# A minibinder against a Fusobacteriaceae transcription activator effector binding protein

The target is the transcription activator effector binding protein from Fusobacteriaceae.

Target sequence: MKFEIIEFETRNCFGIENHITKKDKMGSNIFSNMWEILMDSIDYKKLKYSFGVSKNYQMDTQEFDYIACVEVGTPLIKNMEYTKTVIPAGKYAKFKSKGVMSSEVMEKFYTDVFSFSMTSGKLLYDMDRGINSFELYDESYRGIDDPESIFYLLIPIK

Starting binder: SKKSFAERRAEEMVNEVVRAAMRAAKAGDESNLNYLLRLLRYFMGGNEKFLKKLDEAVASARAGEGDPDDFEFEFPD

The predicted pose of the binder on its target:
Amino acid sequence: MKFEIIEFETRNCFGIENHITKKDKMGSNIFSNMWEILMDSIDYKKLKYSFGVSKNYQMDTQEFDYIACVEVGTPLIKNMEYTKTVIPAGKYAKFKSKGVMSSEVMEKFYTDVFSFSMTSGKLLYDMDRGINSFELYDESYRGIDDPESIFYLLIPIK
Amino acid sequence: SKKSFAERRAEEMVNEVVRAAMRAAKAGDESNLNYLLRLLRYFMGGNEKFLKKLDEAVASARAGEGDPDDFEFEFPD
């Protein structure tokens, strides 16, 4: 599995947080709804990055908390209730995903990345970083239905 | 059909990590064993039945009993 090791700086973020269950992953619009509300509420035309932060992942139930977020300082153009969060500084393993983002493709990508990170012996997962992982969206992201769309999954490592 | 491919993959990943921990225990690789046990407890810590099975599997591996490749925790449907 291909990855690169990077240093990421601390990012203070705000966004929309939800608790995610198996039901939500299997056909709910919860993620698209979160992102739609966020993007409708901010001035995103000059936005460089957006993030999907995952916390409190329980592997046997596959439940976790997810925050669709952008960096503090991004202008709000519409009122929204939001949660603040921090992407902690440190080392990350950065994994690239290219293609259409169906729920099943995403779940396979996540499980492949975590399986590699845990069992390959090449990475030491950082259990103390305060987040499980984050998704990074930049100018290469083209939406969920574009086969040329790219996003990244970043795994905290020691 | 009741479980997705990703669900079955995640369950197999848990079993693979336990097998790796059992191999570390068998080899006396305490540093890797401790890391893998912490990782399993971090992600599976809410499942007491699993944790009990994990402790038994590690104890068995330390005693030189059983084959790590035979380990399988049965997740509910």

Every structure and binding outcome here is computed, and none is measured.

## The second helix and the start of the first

The first mutant changes leucine 39 to tyrosine and tyrosine 42 to tryptophan in the binder's second helix. Both original residues lie against target Tyr125 and Met127, with Leu39 also reaching Met118 and Tyr42 hydrogen bonding to Asn132. The pair weakens predicted binding, so the starting design remains the incumbent, the best so far. No reliable pose emerges, perhaps because two larger side chains crowd one patch.

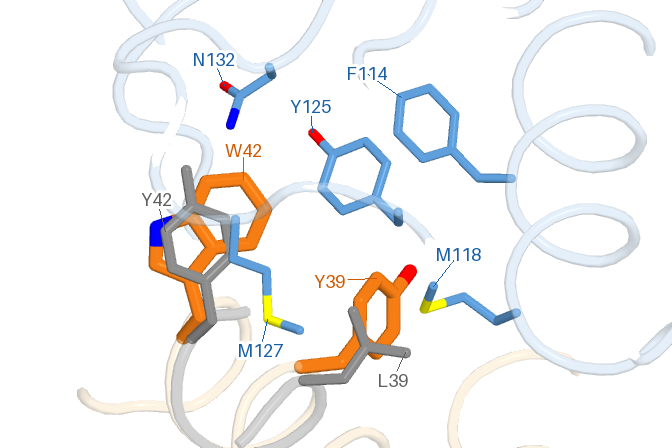
Leucine 39 to tyrosine and tyrosine 42 to tryptophan near target Met118, Tyr125 and Met127, with old side chains gray, new ones orange and target residues blue. Only one of the repeated predictions is pictured each time, with dashes for its possible hydrogen bonds; the discussion ignores those that don't recur across predictions.

Next is tyrosine 35 to methionine, on the same helix. The tyrosine rests on target Leu124 and Met127 and hydrogen bonds to the backbone of Tyr125. With this mutation, the modelled interaction is severely undermined, and the binder cannot be placed with confidence. Methionine is hydrophobic but has neither ring nor hydroxyl, and the site probably needs one or both.

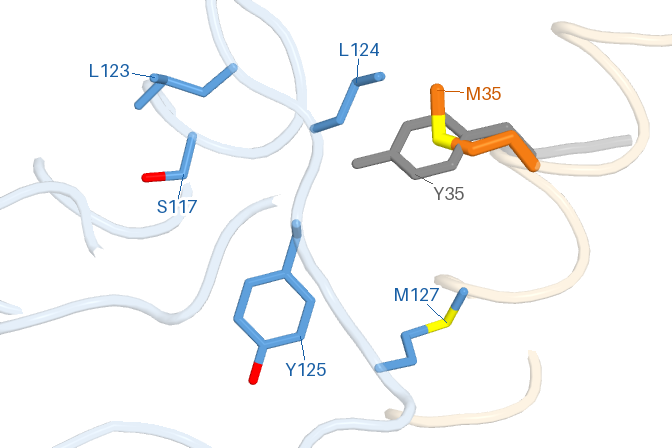
Tyrosine 35 to methionine, beside target Leu124, Tyr125 and Met127.

On the binder's first helix, phenylalanine 5 goes to isoleucine and glutamate 7 to aspartate. Phe5 grazes target Lys108, while Glu7 forms a salt bridge with target Lys22. This mutant's predicted binding roughly parallels the incumbent's, and it is not kept. Ile5 brushes target Glu104, and Asp7 trades the salt bridge for a hydrogen bond to target Gln62. Binder Arg9 meets target Lys108 but loses its salt bridge to Asp112, so gains and losses may cancel.

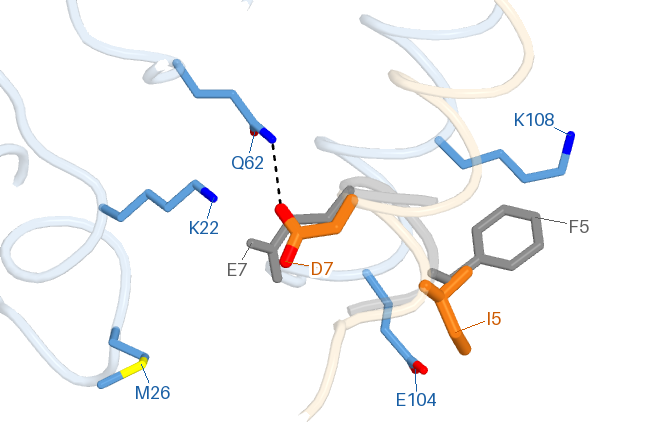
Phenylalanine 5 to isoleucine and glutamate 7 to aspartate, with target Lys22, Gln62, Glu104 and Lys108.

Late in the second helix, phenylalanine 43 goes to glutamate and methionine 44 to glutamine. Phe43 nestles among target Tyr57, Met59, Met118 and Tyr125, its backbone hydrogen bonded to that of Met59, and Met44 touches target Met59 and Asp60. These mutations greatly weaken computed binding and leave no trustworthy pose. Burying a carboxylate in a hydrophobic pocket is a likely cost, although the glutamine may contribute.

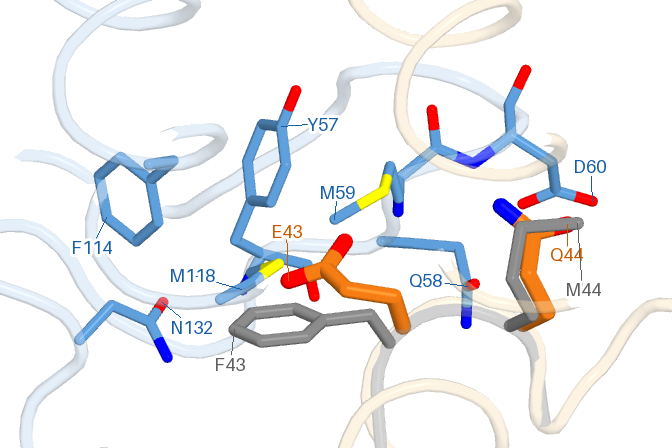
Phenylalanine 43 to glutamate and methionine 44 to glutamine, laid onto the earlier design's pose near target Tyr57, Met59, Asp60 and Met118.

Arginine 9 to glutamine and leucine 39 to histidine alter both binder helices. Arg9 pairs with target Asp112, and Leu39 sits against target Met118, Tyr125 and Met127. With both changes, the predicted interaction is badly undermined, and the binding geometry is unresolved. Losing a salt bridge could explain this, as could placing a polar ring on a greasy surface.

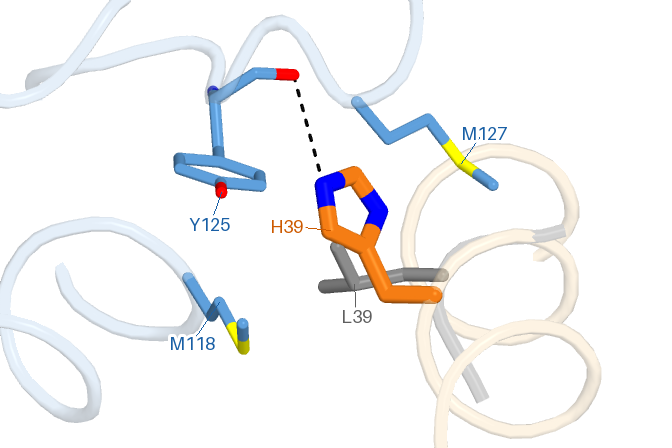
Leucine 39 to histidine, among target Met118, Tyr125 and Met127.

Tyrosine 42 to tryptophan now comes alone, replacing the ring that contacts target Tyr125, Met127 and Asn132. In predicted binding, this mutant underperforms the incumbent, again without a dependable pose. The tryptophan is therefore enough to do harm, plausibly through its bulk, and the effect of tyrosine at binder position 39 remains unknown.

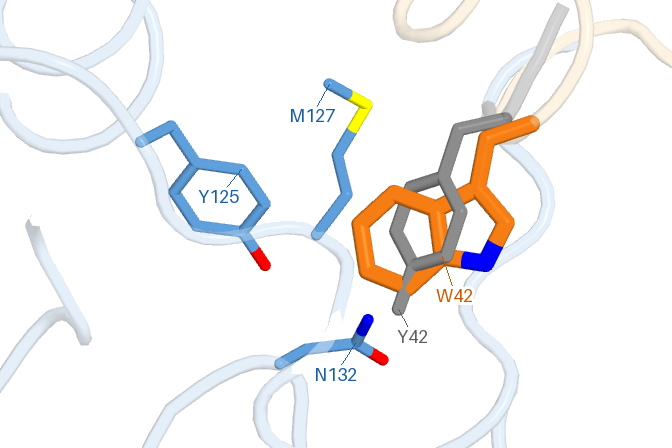
Tyrosine 42 to tryptophan, beside target Tyr125, Met127 and Asn132.

The next mutant combines methionine 13 to tyrosine with tyrosine 35 to leucine. Met13, on the first helix, touches target Met59, Phe114 and Ser115, while Tyr35 contacts target Leu124, Met127 and the Tyr125 backbone. Together they sharply weaken modelled binding, and no convincing complex forms. Like methionine, leucine cannot replace the hydrogen bond at position 35, though a rigid ring at 13 may also fit poorly.

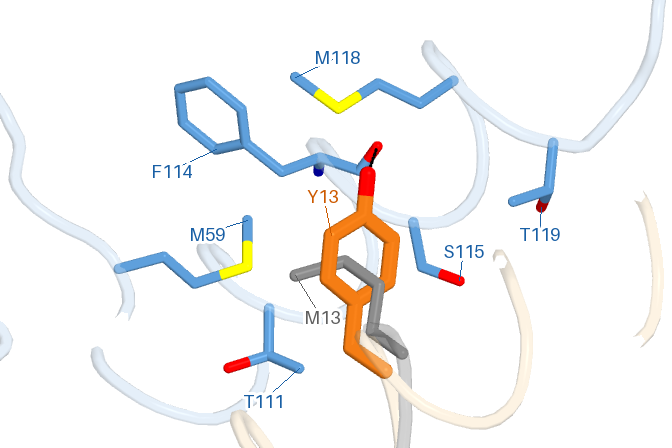
Methionine 13 to tyrosine, near target Met59, Phe114 and Ser115.

Alanine 6 and phenylalanine 43 then both go to tryptophan. Ala6 touches target Glu107, and Phe43 fills the pocket of target Tyr57, Met59, Met118 and Tyr125. Owing to this pair, the computed interaction is undermined. Trp6 lies against target Lys25 instead, while Trp43 keeps the same neighbors but loses the backbone hydrogen bond to Met59. The larger rings may nudge the binder out of register, and either could be responsible.

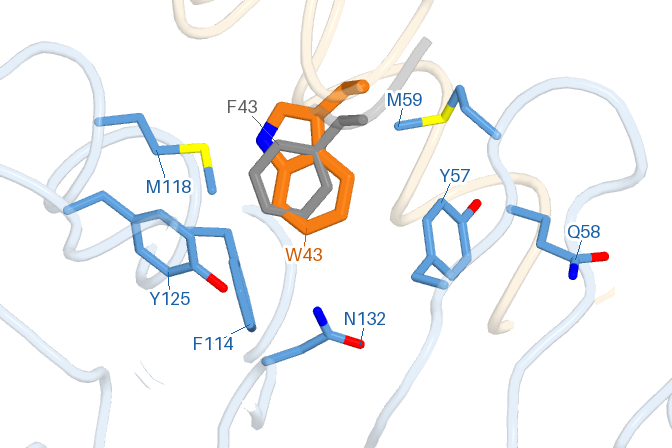
Phenylalanine 43 to tryptophan, among target Tyr57, Met59, Met118 and Tyr125.

## Along the target helix from Lys108 to Thr119

Asparagine 32 to arginine changes a residue in the binder's second helix that has no consistent contact with the target. This mutant's predicted binding far outperforms the starting design's, and it becomes the incumbent. Arg32 hydrogen bonds to the backbone of target Thr119, probably because it spans a gap that asparagine cannot.

Contacts also shift elsewhere, so that bond may be only part of the gain. Binder Phe5 settles against target Glu104 and Glu107, and binder Glu7 gains a backbone hydrogen bond with target Gln62. Binder Tyr35 and Tyr42 part from target Met127 and Tyr125 respectively, and binder Asn47 loses its hydrogen bond to target Asp60.

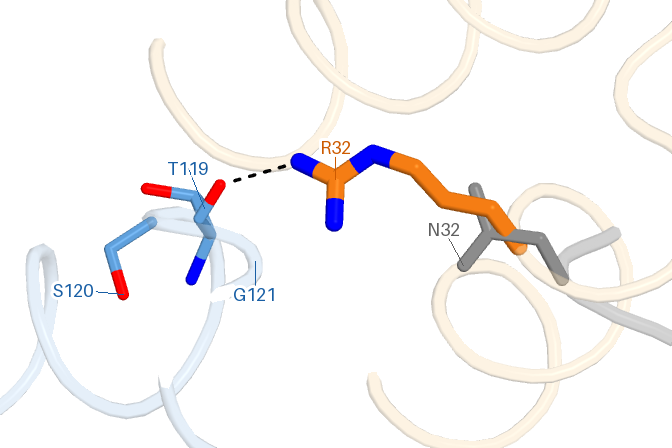
Asparagine 32 to arginine, beside target Thr119, Ser120 and Gly121.

With Arg32 in place, methionine 13 goes to leucine where the binder meets target Met59, Phe114 and Ser115. The mutation leaves predicted binding about as it is and is not carried forward. Leucine touches the same residues, so a similarly sized aliphatic side chain seems to serve equally well.

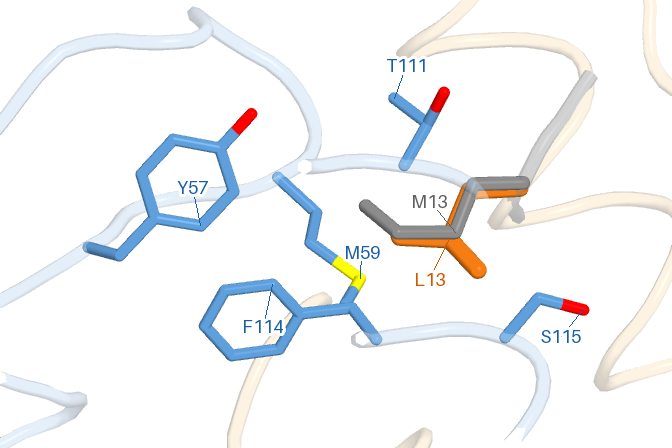
Methionine 13 to leucine, near target Met59, Phe114 and Ser115.

Arginine 9 to glutamine and leucine 39 to histidine return on the new incumbent. Here Arg9 lies along target Lys108, despite their like charges, hydrogen bonds to Thr111 and pairs with Asp112. Leu39 still meets target Met118, Tyr125 and Met127. With these mutations, the modelled interaction is again severely undermined, and no pose is credible. Binder Arg32 evidently cannot compensate, and the two mutations remain unseparated.

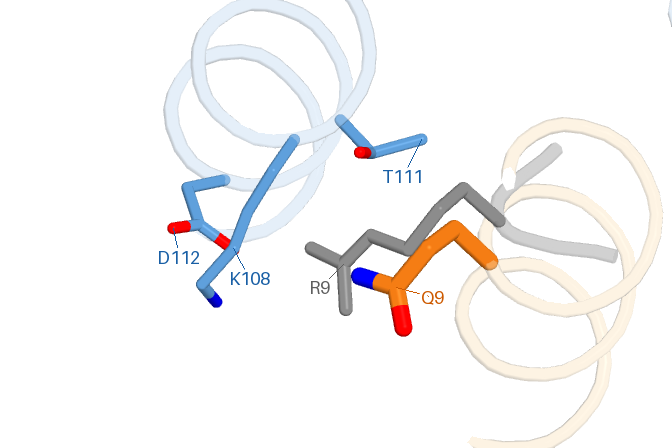
Arginine 9 to glutamine, with target Lys108, Thr111 and Asp112.

## Around target Met127 and Lys22

Tyrosine 42 to histidine alters a binder residue that by now touches only target Met127. The mutant outperforms the incumbent in computed binding and replaces it. His42 keeps the same contact, so the contacts do not explain the gain. A preference for a smaller ring would fit both this result and the tryptophan's.

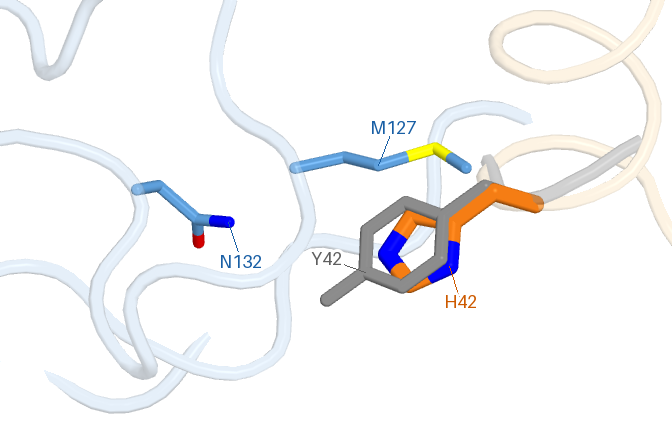
Tyrosine 42 to histidine, beside target Met127 and Asn132.

Glutamate 7 to glutamine neutralizes the binder residue that forms a salt bridge with target Lys22 and a backbone hydrogen bond with Gln62. The mutation weakens predicted binding and is dropped. Gln7 still lies against both residues but makes neither bond. Its shape is nearly unchanged, which points to the charge, and the tolerated mutant with aspartate here did keep that charge.

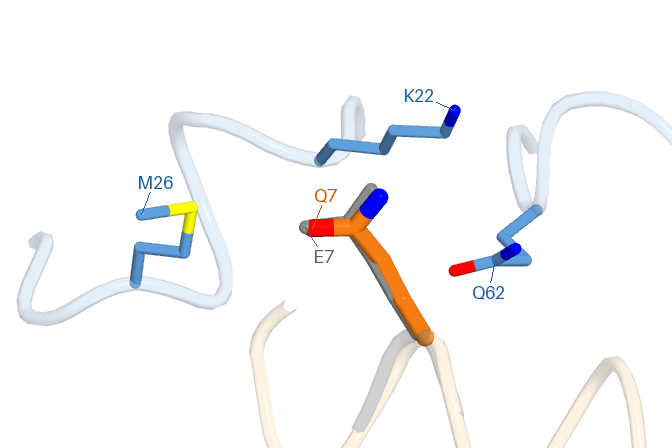
Glutamate 7 to glutamine, near target Lys22, Met26 and Gln62.

## The binding face of the first helix and its neighbors

Alanine 20 to tryptophan enlarges a first-helix residue that rests on target Thr119. Because of this mutation, the expected interaction is greatly undermined. Trp20 only skims Thr119. Binder Tyr35 regains target Met127, but binder Phe5 and Asn47 lose touch with target Glu107 and Asp60 respectively. Such distant changes suggest that the whole binder shifts to accommodate the indole.

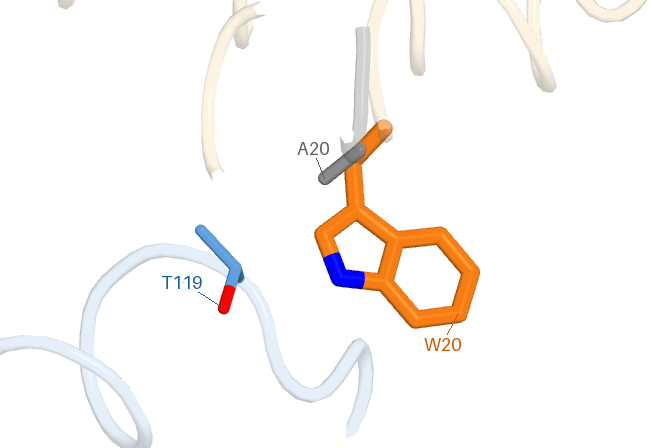
Alanine 20 to tryptophan, beside target Thr119.

Methionine 13 to leucine is then paired with leucine 39 to isoleucine. In the incumbent, Met13 touches target Phe114 and Ser115, and Leu39 touches target Met118, Tyr125 and Met127. This mutant's predicted binding surpasses the incumbent's, and both mutations are kept. Leu13 adds target Met59, while Ile39 retains only Met118, so fit may matter more than the extent of contact. Leu13 alone was neutral, which hints at a role for Ile39, but that comparison predates His42 and cannot settle the credit.

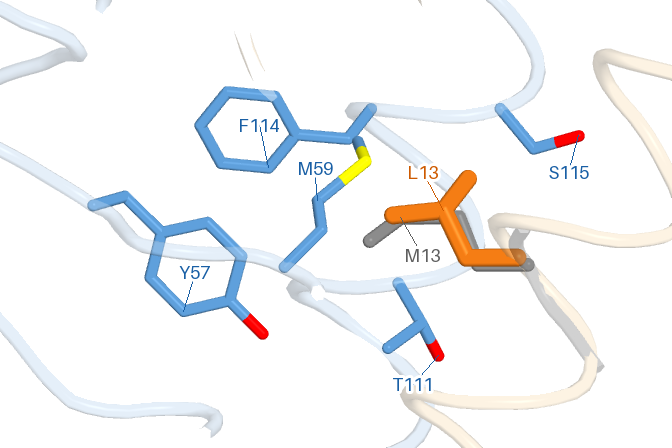
Methionine 13 to leucine, with target Tyr57, Met59, Phe114 and Ser115.

Alanine 6 to serine and valine 17 to leucine change binder residues that touch target Glu107 and Thr119 respectively. The pair greatly weakens modelled binding and is set aside. Yet Ser6 adds a hydrogen bond to Glu107, and Leu17 extends to target Met59 and Met118. Meanwhile binder Ala20 leaves Thr119, and binder Arg9 approaches the like charge of target Lys108. The longer leucine might wedge the helix away, but neither mutation is tested alone.

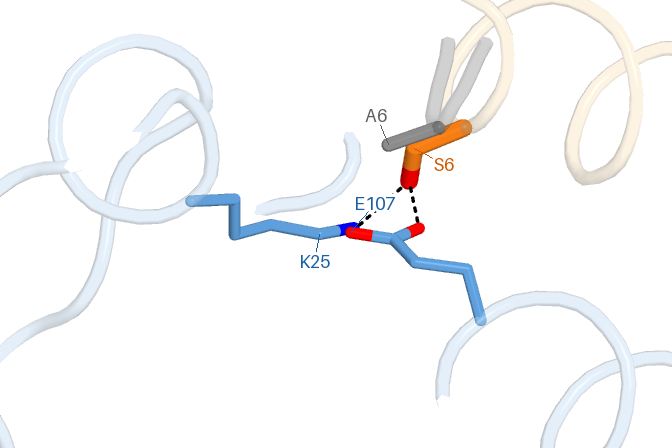
Alanine 6 to serine, near target Lys25 and Glu107.

Valine 14 to alanine trims a binder side chain lying against target Met59. With this mutation, the predicted interaction is undermined, and the incumbent stands. Ala14 still touches Met59 but presumably covers less of it, and binder Arg9 again sits close to target Lys108.

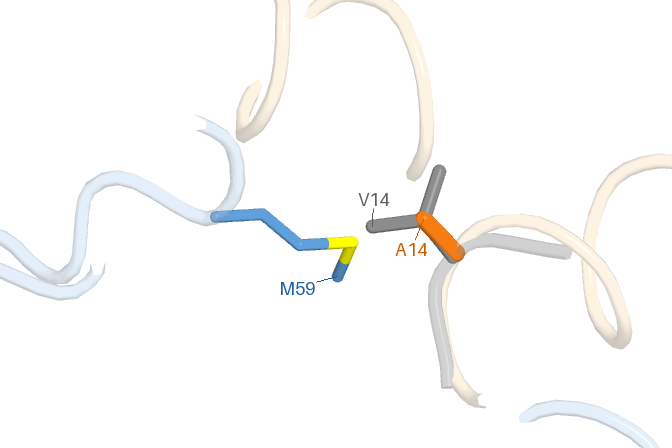
Valine 14 to alanine, beside target Met59.

## The whole interface

The best design carries methionine 13 to leucine, asparagine 32 to arginine, leucine 39 to isoleucine and tyrosine 42 to histidine. Its interface is modelled with confidence, and its predicted binding is far better than the starting design's.

Final binder: SKKSFAERRAEELVNEVVRAAMRAAKAGDESRLNYLLRILRHFMGGNEKFLKKLDEAVASARAGEGDPDDFEFEFPD

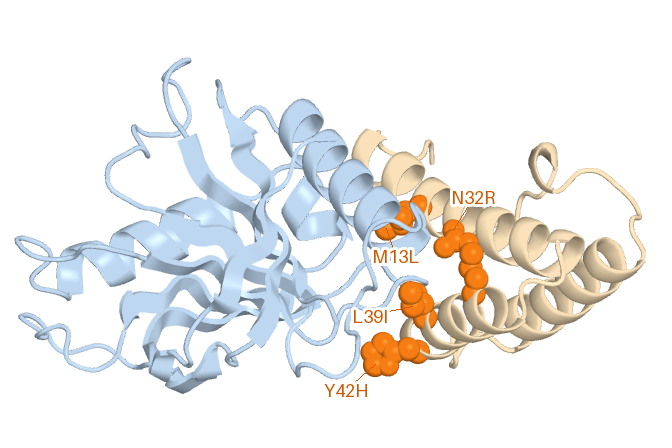
The final complex, with the target pale blue, the binder pale orange and the side chains that differ from the start as orange spheres.

The predictions favor a hydrophobic center over target Met59 and Met118, supplied by binder Phe43 and Met44 and by medium-sized aliphatic residues at 13, 14 and 39. Around it, they favor hydrogen bonds to the target's backbone, from binder Arg32 to Thr119 and from binder Tyr35 to Met118 and Tyr125. They also prefer an acid at binder position 7 near target Lys22, a compact histidine at 42 against target Met127, and probably arginine at 9 opposite target Asp112.

On the binder, they disfavor tryptophan at 20 or 42, methionine at 35, glutamine at 7 and alanine at 14. Evidence from paired mutations, which is less certain, also argues against polar residues at 39, 43 and 44 and against enlarging 6, 17 or 43. Overall, the predictions favor modest adjustments where the surfaces already meet, and a long polar side chain where the target's backbone is within reach.